# Designing a minibinder against RhaS

The target is the HTH-type transcriptional activator RhaS.

Target sequence: MAKIPKLTTTLAYDRYMAGQKLVSSVDRPWRHLVLRSYLEPDEQELLEAPGLQDVTLMTLGSGAEHLERNLDGRWESADLRMGDVWFVPPVPISWRWRSISDEPLSTVHLHLERSLIDSVADQMELGGSRELSLGDAMQFHDPLIAEMLGALHRAAGDPADSRLYVDALTHALAAHLLQHYSRGRHAKAGLPPHPERLVPRRIRRVTDYIRDNLAADLAISELAAQAGLSSFHFARVFRRETGETPHQFVTRLRLEEAAKLLRATDQPVLQIALAVGFENASHFSVQFKRGYGVTPLAYRLRG

Starting binder sequence: MKEVEVEIERLEEDGGTDYLAKISIYEVDPDDPEGERKVYKGSRFLIGNVDSLEEALEVARKRVERLLR

This is the structural model for those sequences.
């Protein structure tokens, strides 16, 4: 039996959706987010979708529904009405639904770049990696989120220049999510006197170095030296602080940069692979398809 | 009256080809055939472990039959 890819990109996610697309921000000069809305079937027997790294919130544009999801082999359900919001965790999920009203069923999907969440957390001086605690909720009520999603939805359908307005709302939404729905993974008072209090700062310096040097040979021993740690200790601490191994972190950033170049330029796939630090096009293509669900060429051509 | 649309999208991957199926069942008013079709029921899923498009189409056909019951 075939398996849905573990992860896909926000742009590619649309291929897995069931409804008729009503509004999309993909062609707008909006940064940090993608918004789409769909007119949905009254009943969806099954929808299988990969996970997304970007933070994904959904709400109703119209109608009401009985929504079911299968998460880790368990079905759970909620009755959703206007004003309700649900979070989509970054794992493969199967969905089912049926309309429970006479109105057309429509949904609004918002995807926030993970890098925006990280940037806003830094500006708010929140220590360490932040984990949003929305992932287990089928349904929650937050009138401010609902109003912001509505405003962004209206802006996406308006041809007028809305870039500043959208940027302001997007940052406010990110700050709201971090203030009310997040927790620090490593921000602790009372840790041993000073060495462990400095570890988040050392890891931040390493992640900045990685971002500035994606094309370089980023040997784990060199990265560990930058953090002042042994290679073994560094790998454990890096994963604790960032949620990923150093290799996973580097690969993800290289693929993200490659995706931007595929859309922004006409450079050959081999040239892009080398520019972001891959050894060869074959390895790049395998990793890109694993992360994005499609080949680099298909990604460039499909939008 | 009901109309059925089946879309099959080929997904390339290292070591093989999978297919992504989309089934959409519409209600059509036979007295207003140019009217807007109402989306009634759908299904969207991955078809793998098939050697050909023909096999993928057979999987999709069986699913359509089940959905129409």
């Amino acid at each position: 039996m075939a398996k849905i890819p573990k992860l896909t990109t926000t742009l590619a996610y649309d291929r897995y959706m069931a409804g008729q697309k009503l509004v999309s921000s993909v062609d707008r000069p909006w940064r940090h987010l993608v918004l789409r809305s769909y007119l949905e079937p009254d009943e969806q027997e099954l929808l299988e979708a990969p996970g997304l790294q970007d933070v994904t919130l959904m709400t109703l544009g119209s109608g009401a529904e009985h929504l079911e999801r299968n998460l880790d082999g368990r079905w759970e359900s909620a009755d959703l009405r206007m004003g309700d919001v649900w979070f989509v965790p970054p794992v493969p999920i199967s969905w089912r639904w049926r309309s429970i009203s006479d109105e057309p069923l429509s949904t609004v999907h918002l995807h926030l770049e993970r890098s925006l969440i990280d940037s806003v957390a830094d500006q708010m001086e929140l220590g360490g990696s932040r984990e949003l605690s929305l992932g287990d909720a089928m349904q929650f009520h937050d009138p401010l989120i609902a109003e912001m999603l509505g405003a962004l939805h209206r802006a996406a359908g308006d041809p007028a220049d809305s870039r500043l307005y959208v940027d302001a709302l997007t940052h406010a939404l990110a700050a709201h999510l971090l203030q009310h729905y997040s927790r620090g993974r490593h921000a602790k008072a009372g840790l041993p006197p000073h060495p462990e209090r400095l570890v988040p700062r050392r890891i931040r310096r390493v992640t900045d170095y990685i971002r500035d040097n994606l094309a370089a040979d980023l040997a784990i021993s060199e990265l560990a030296a930058q953090a002042g740690l042994s290679s073994f200790h560094f790998a454990r601490v890096f994963r604790r602080e960032t949620g990923e191994t150093p290799h996973q972190f580097v690969t993800r950033l290289r693929l993200e940069e490659a995706a931007k170049l595929l859309r922004a330029t006409d450079q050959p796939v081999l040239q892009i692979a080398l520019a972001v630090g891959f050894e060869n096009a074959s390895h790049f293509s395998v990793q890109f398809k694993r992360g994005y669900g499609v080949t680099p060429l298909a990604y460039r051509l499909r939008g | 009256m009901k109309e059925v649309e089946v879309e099959i999208e080929r997904l390339e991957e290292d070591g093989g080809t999978d297919y992504l199926a989309k089934i959409s069942i519409y209600e059509v008013d036979p007295d207003d055939p140019e009217g807007e079709r109402k989306v009634y029921k759908g299904s969207r899923f991955l078809i793998g472990n098939v050697d050909s498009l023909e096999e993928a189409l057979e999987v999709a056909r069986k699913r359509v039959e089940r959905l129409l019951r």

None of these binders has been made or tested; their structures and binding effects are all predictions.

## Side chains around the paired strands

What happens when the binder takes two substitutions, E to S at position 9 and R to A at position 63?

Result: Predicted affinity decreases. In the starting binder, E9 on the first strand forms a salt bridge with target R15, while R63 on the helix pairs with target E45. Neither replacement is charged, so lost attraction is a likely cause, although the variant cannot be placed reliably on the target. The starting design remains the parent sequence.

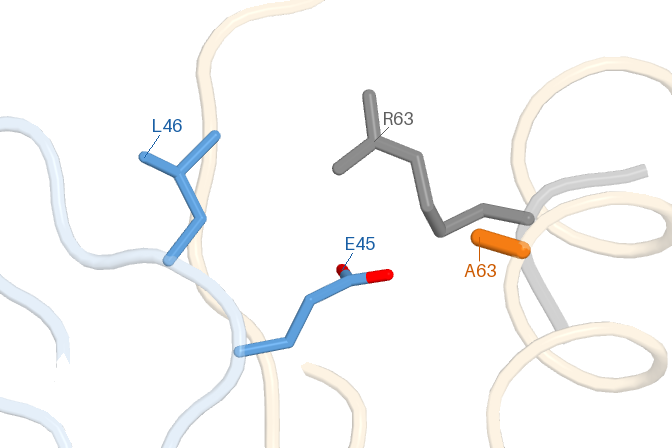
R to A at binder position 63, near target E45 and L46, with the old side chain gray, the new one orange and target residues blue. Dashes in these pictures mark polar contacts in a single prediction; the description keeps to bonds found in a majority of the models.

How does the binder fare with V to T at position 39 and R to L at position 63?

Result: The modelled interaction gets much weaker, and the pair is dropped. Binder V39, on the third strand, rests against target P41, a nonpolar contact that threonine may suit less well. Leucine cannot maintain the salt bridge to target E45. With no trustworthy model of this complex, both explanations are tentative.

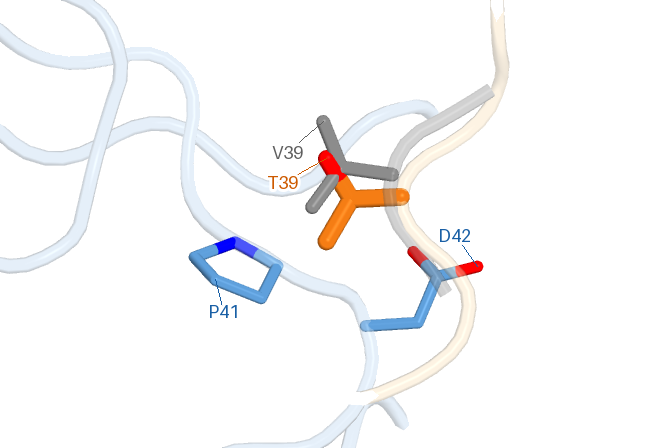
V to T at binder position 39, overlaid on the parent's pose beside target P41 and D42.

What follows from E to D at position 9 together with N to E at position 49?

Result: Predicted affinity is essentially unchanged, so the parent sequence stays. The shorter aspartate only grazes target R15 and loses the salt bridge. In a binder loop, E49 keeps the contact with target M1 and adds a hydrogen bond to its backbone. That gain may offset the loss, along with others at binder L20, K22 and F45.

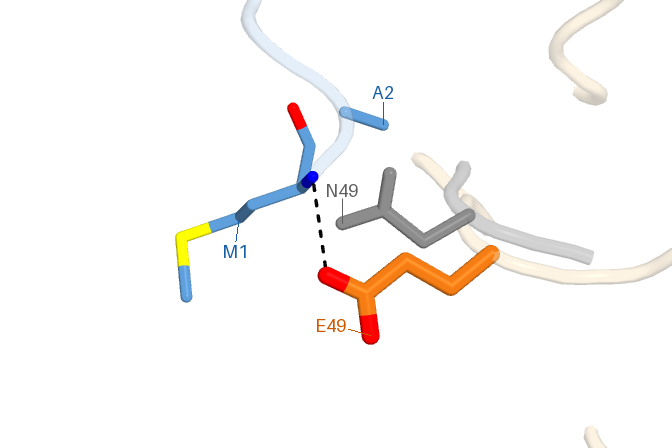
N to E at binder position 49, with target M1 and A2.

On the third strand, what is the effect of K to I at position 41 and L to A at position 46?

Result: This variant underperforms in silico and is set aside. In the parent, binder K41 forms a salt bridge with target E43, and binder L46 lies against target A2, K3 and I4. Isoleucine removes the charge and alanine most of the nonpolar surface. Either could matter, but the new binding arrangement is uncertain.

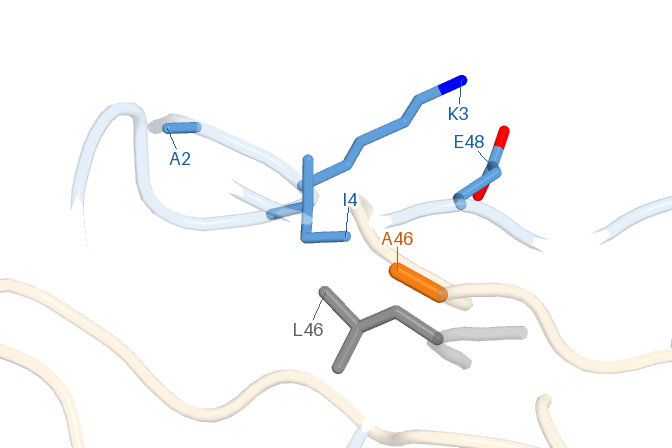
L to A at binder position 46, among target A2, K3, I4 and E48.

And G to L at position 42, combined with F to L at position 45?

Result: The pair is computed to be strongly unfavorable and is not kept. Binder G42 forms backbone hydrogen bonds with target E43 and E45, where the chains run close together, and binder F45 leans on target E48. A side chain at 42 may crowd this pairing, while leucine at 45 offers less surface. No dependable structure emerges to test either idea.

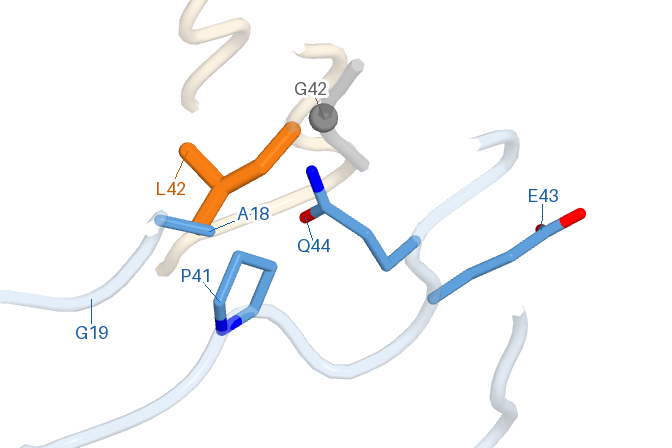
G to L at binder position 42, superimposed on the parent's pose with target A18, G19, P41, E43 and Q44.

## The target's N-terminal segment and Y16

What comes of D to F at position 18 and Y to V at position 40?

Result: Together they are predicted to improve binding, and both enter the parent sequence. On the binder's second strand, D18 hardly reaches target A2, whereas F18 settles against target P5 and Y16, whose rings suit an aromatic neighbor. Binder V40 loses the backbone hydrogen bond to target E43, and binder K41 its salt bridge. The new nonpolar packing plausibly outweighs these losses, though the round does not separate the substitutions.

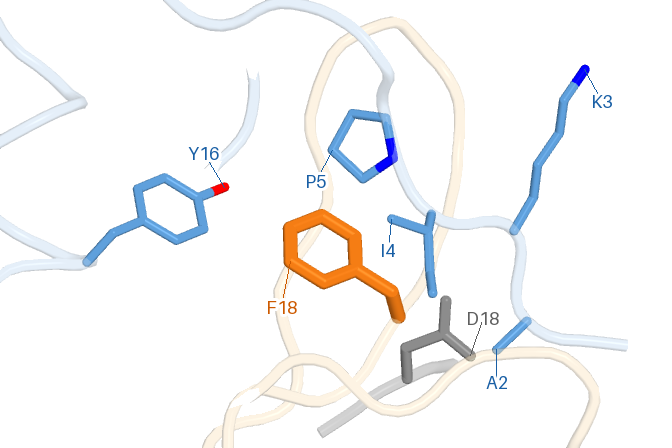
D to F at binder position 18, with target A2, K3, I4, P5 and Y16.

In a nearby binder loop, what does G to S at position 48 do?

Result: The modelled interaction is about as strong as before. Glycine and serine alike only brush target A2 and I4, so the added hydroxyl appears to find no useful partner. The parent sequence keeps glycine.

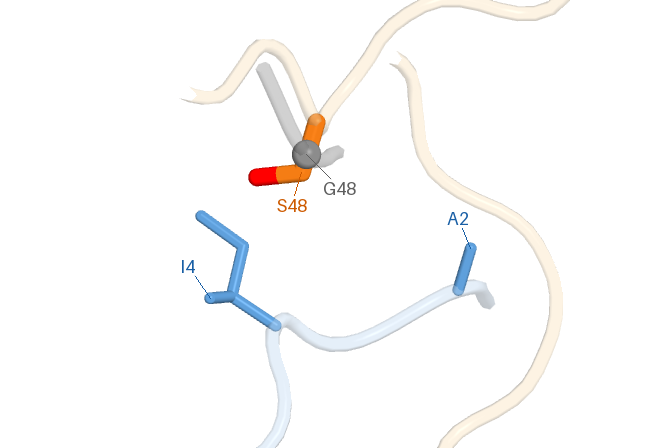
G to S at binder position 48, near target A2 and I4.

What should we expect from G to P at position 16 and I to E at position 47?

Result: Predicted affinity decreases, and neither is retained. Binder G16 skims target K3, binder I47 skims target A2 and I4, and their replacements make no consistent contact. The effect may be indirect, since proline fits poorly in strands and glutamate puts a charge in place of a hydrophobic group. Elsewhere, binder E13 and F18 lose contact with target Y16, although binder L11 gains it.

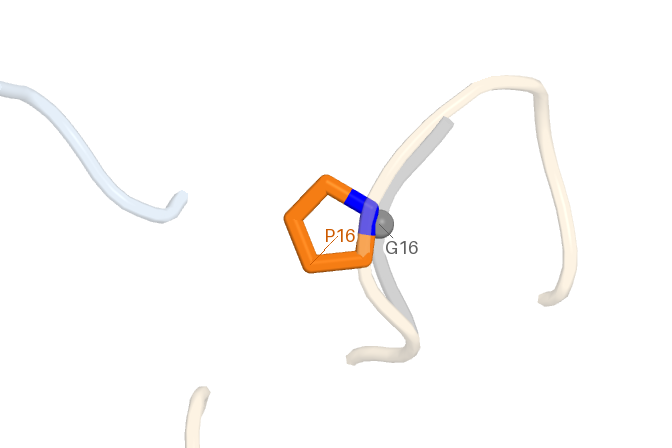
G to P at binder position 16, with the old binder laid onto the new pose and no target residue near enough to draw.

How about L to F at position 46 on its own?

Result: The variant outperforms its parent in silico and becomes the parent sequence. Binder L46 already touches target I4, Y16 and E48. Phenylalanine preserves those contacts and the hydrogen bond from its backbone to target E48, while also reaching target P5 and P50. The larger ring probably fills this mostly nonpolar patch more completely, even though binder F18 no longer meets target Y16.

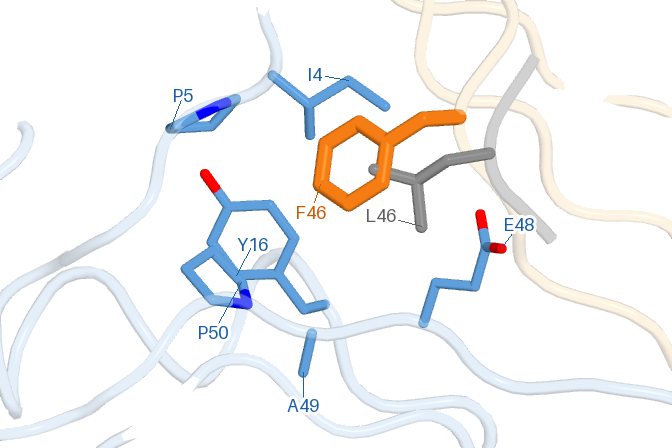
L to F at binder position 46, surrounded by target I4, P5, Y16, E48, A49 and P50.

What if S to F at position 43 accompanies F to T at position 46?

Result: The combination is predicted to impair binding severely and is discarded. Binder T46 still touches target I4 and hydrogen-bonds to E48, but gives up target P5, Y16 and P50. Binder F43 lies against target E45 and L46 without serine's hydrogen bond to E45, and the salt bridges from binder R63 and R66 to that glutamate disappear. Both sites probably contribute.

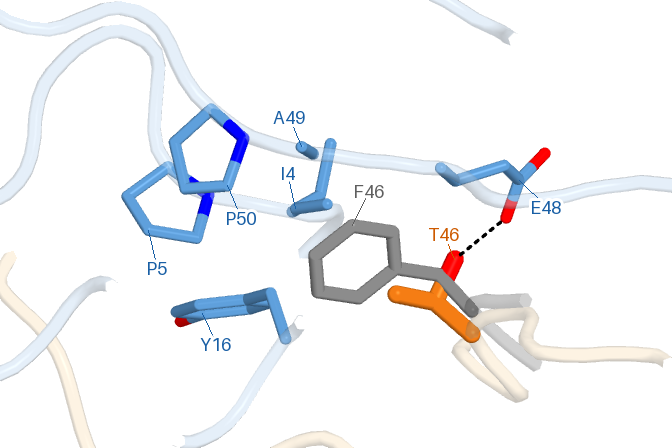
F to T at binder position 46, with target I4, P5, Y16, E48, A49 and P50.

## The target loops around A18 and P41

How does the interface respond to K to Y at position 41 and G to H at position 42?

Result: Predicted affinity decreases sharply, leaving the parent sequence as it is. Binder K41 lies along target E43, and G42 pairs with the target backbone. Tyrosine removes a positive charge beside an acidic residue, and adjacent rings may be hard to accommodate here. The variant's position on the target is too uncertain to say more.

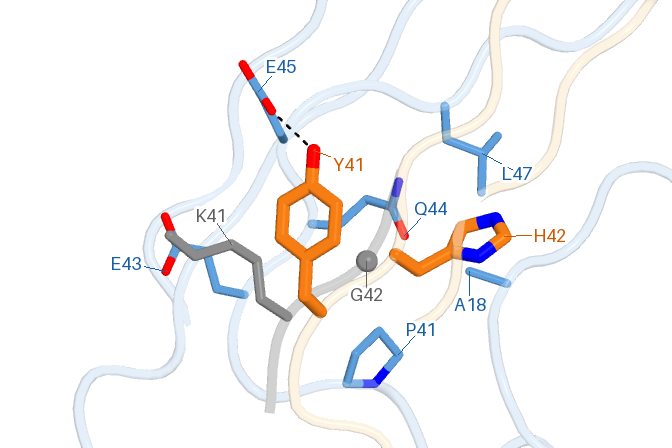
G to H at binder position 42 and K to Y at position 41, with target A18, P41, E43, Q44, E45 and L47.

Where do V to F at position 39 and R to N at position 44 lead?

Result: The modelled interaction gets stronger, and both are carried forward. Binder F39 keeps valine's contact with target P41, extends to target A18, and joins binder V40 in backbone hydrogen bonding to target D42. Binder N44 gives up arginine's hydrogen bond to the target R15 backbone and its packing against Y16. Instead it hydrogen-bonds to target Q44 and the Y16 backbone and touches A18, with the strand pairing intact. Longer pairing and a closer polar fit may each help.

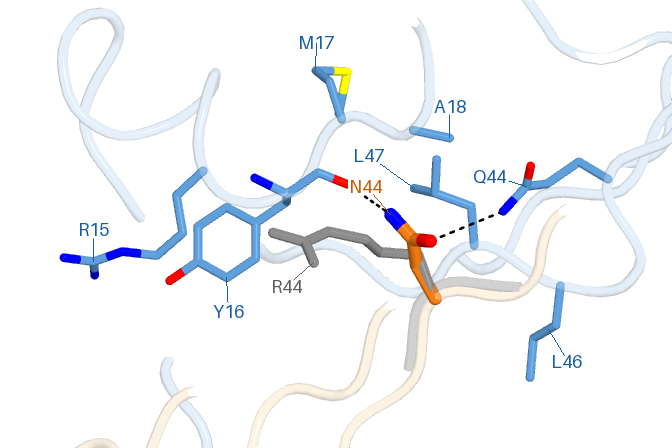
R to N at binder position 44, among target R15, Y16, M17, A18, Q44, L46 and L47.

What about S to L at position 43 with N to I at position 44?

Result: These substitutions are computed to be unfavorable and are not adopted. Binder L43 trades serine's hydrogen bond to target E45 for contact with target L46. Binder I44 preserves the backbone pairing and touches target M17, A18 and L47, but cannot reproduce asparagine's hydrogen bonds to target Y16 and Q44. Nonpolar contact seems a poor exchange for these polar interactions.

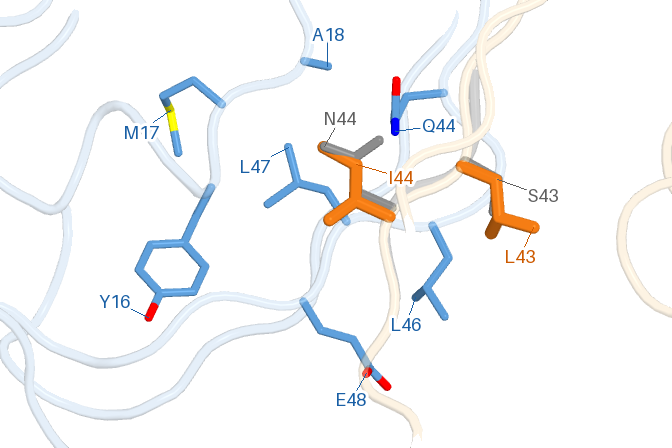
N to I at binder position 44 and S to L at position 43, with target Y16, M17, A18, Q44, L46, L47 and E48.

What happens with K to H at position 38 and G to H at position 42?

Result: In silico, the variant underperforms, so the parent sequence stands. Binder H38 replaces lysine's salt bridge to target D42 with a hydrogen bond and packing. Binder H42 keeps its backbone pairing and meets target A18, P41 and Q44, but binder N44 loses its hold on A18 and Q44. A side chain can therefore fit at 42, though apparently at a neighbor's expense. The lost salt bridge may matter too.

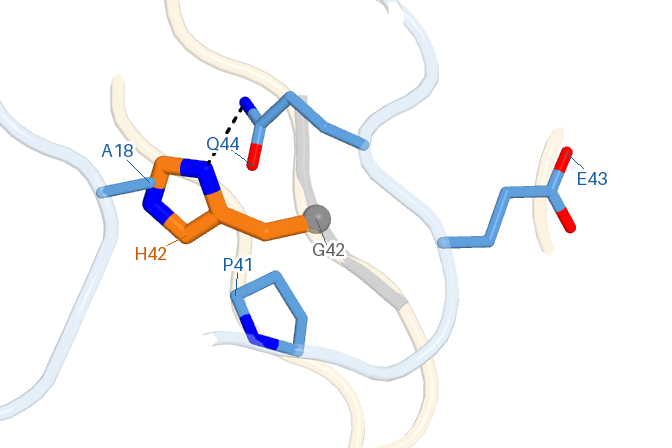
G to H at binder position 42, beside target A18, P41, E43 and Q44.

On the binder's second strand, what does K to D at position 22 bring?

Result: The modelled interaction gets far weaker, and lysine stays. Binder K22 donates hydrogen bonds to the backbone of target R15 and M17, at the end of a short helix. Aspartate is shorter and negative, so it would be expected to lose those bonds and be repelled by the carbonyl oxygens. The variant yields no convincing bound structure.

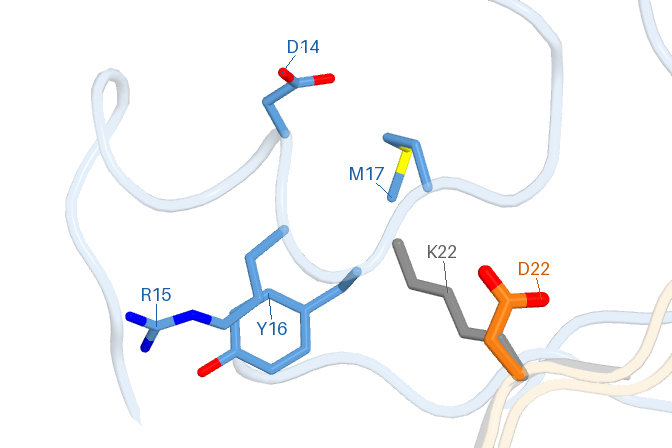
K to D at binder position 22, placed on the parent's pose near target D14, R15, Y16 and M17.

## The whole interface

The best design overall has this sequence: MKEVEVEIERLEEDGGTFYLAKISIYEVDPDDPEGERKFVKGSNFFIGNVDSLEEALEVARKRVERLLR

It carries D to F at position 18, V to F at position 39, Y to V at position 40, R to N at position 44 and L to F at position 46. It far outperforms the starting binder in silico, and its interface is predicted with confidence.

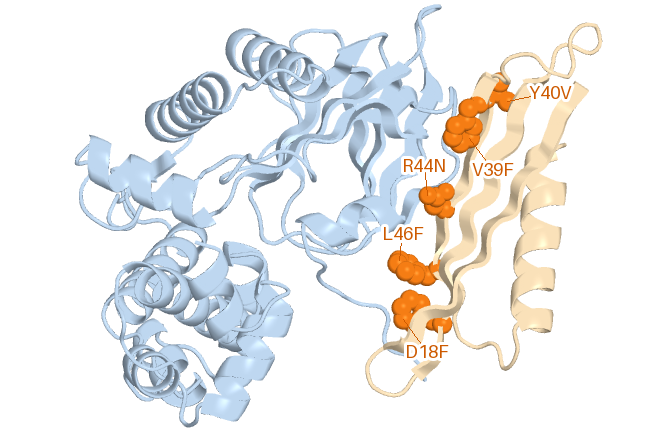
The whole final complex, with the target pale blue, the binder pale orange and side chains that differ from the start as orange spheres.

The predictions favor a binder whose third strand pairs with the target backbone between D42 and E48, with aromatic side chains at either end. The clearest case is binder F46, against target I4, Y16 and P50. Binder F18 near target P5, and F39 against target A18 and P41, fit the same pattern, although each arrives with a second substitution.

Between those ends, the favored binder residues are small or polar: glycine at 42, serine at 43 for target E45, and asparagine at 44 for target Q44 and the Y16 backbone. Around them, the models favor lysine at binder 22 for the backbone of target R15 and M17, and complementary charges, with binder K38, K41 and R63 facing target D42, E43 and E45, respectively.

The predictions argue most directly against aspartate at binder position 22. Paired substitutions also suggest avoiding bulk at 42, large nonpolar groups at 43 and 44, small side chains at 46, and the removal of positive charges beside the target's acidic loop.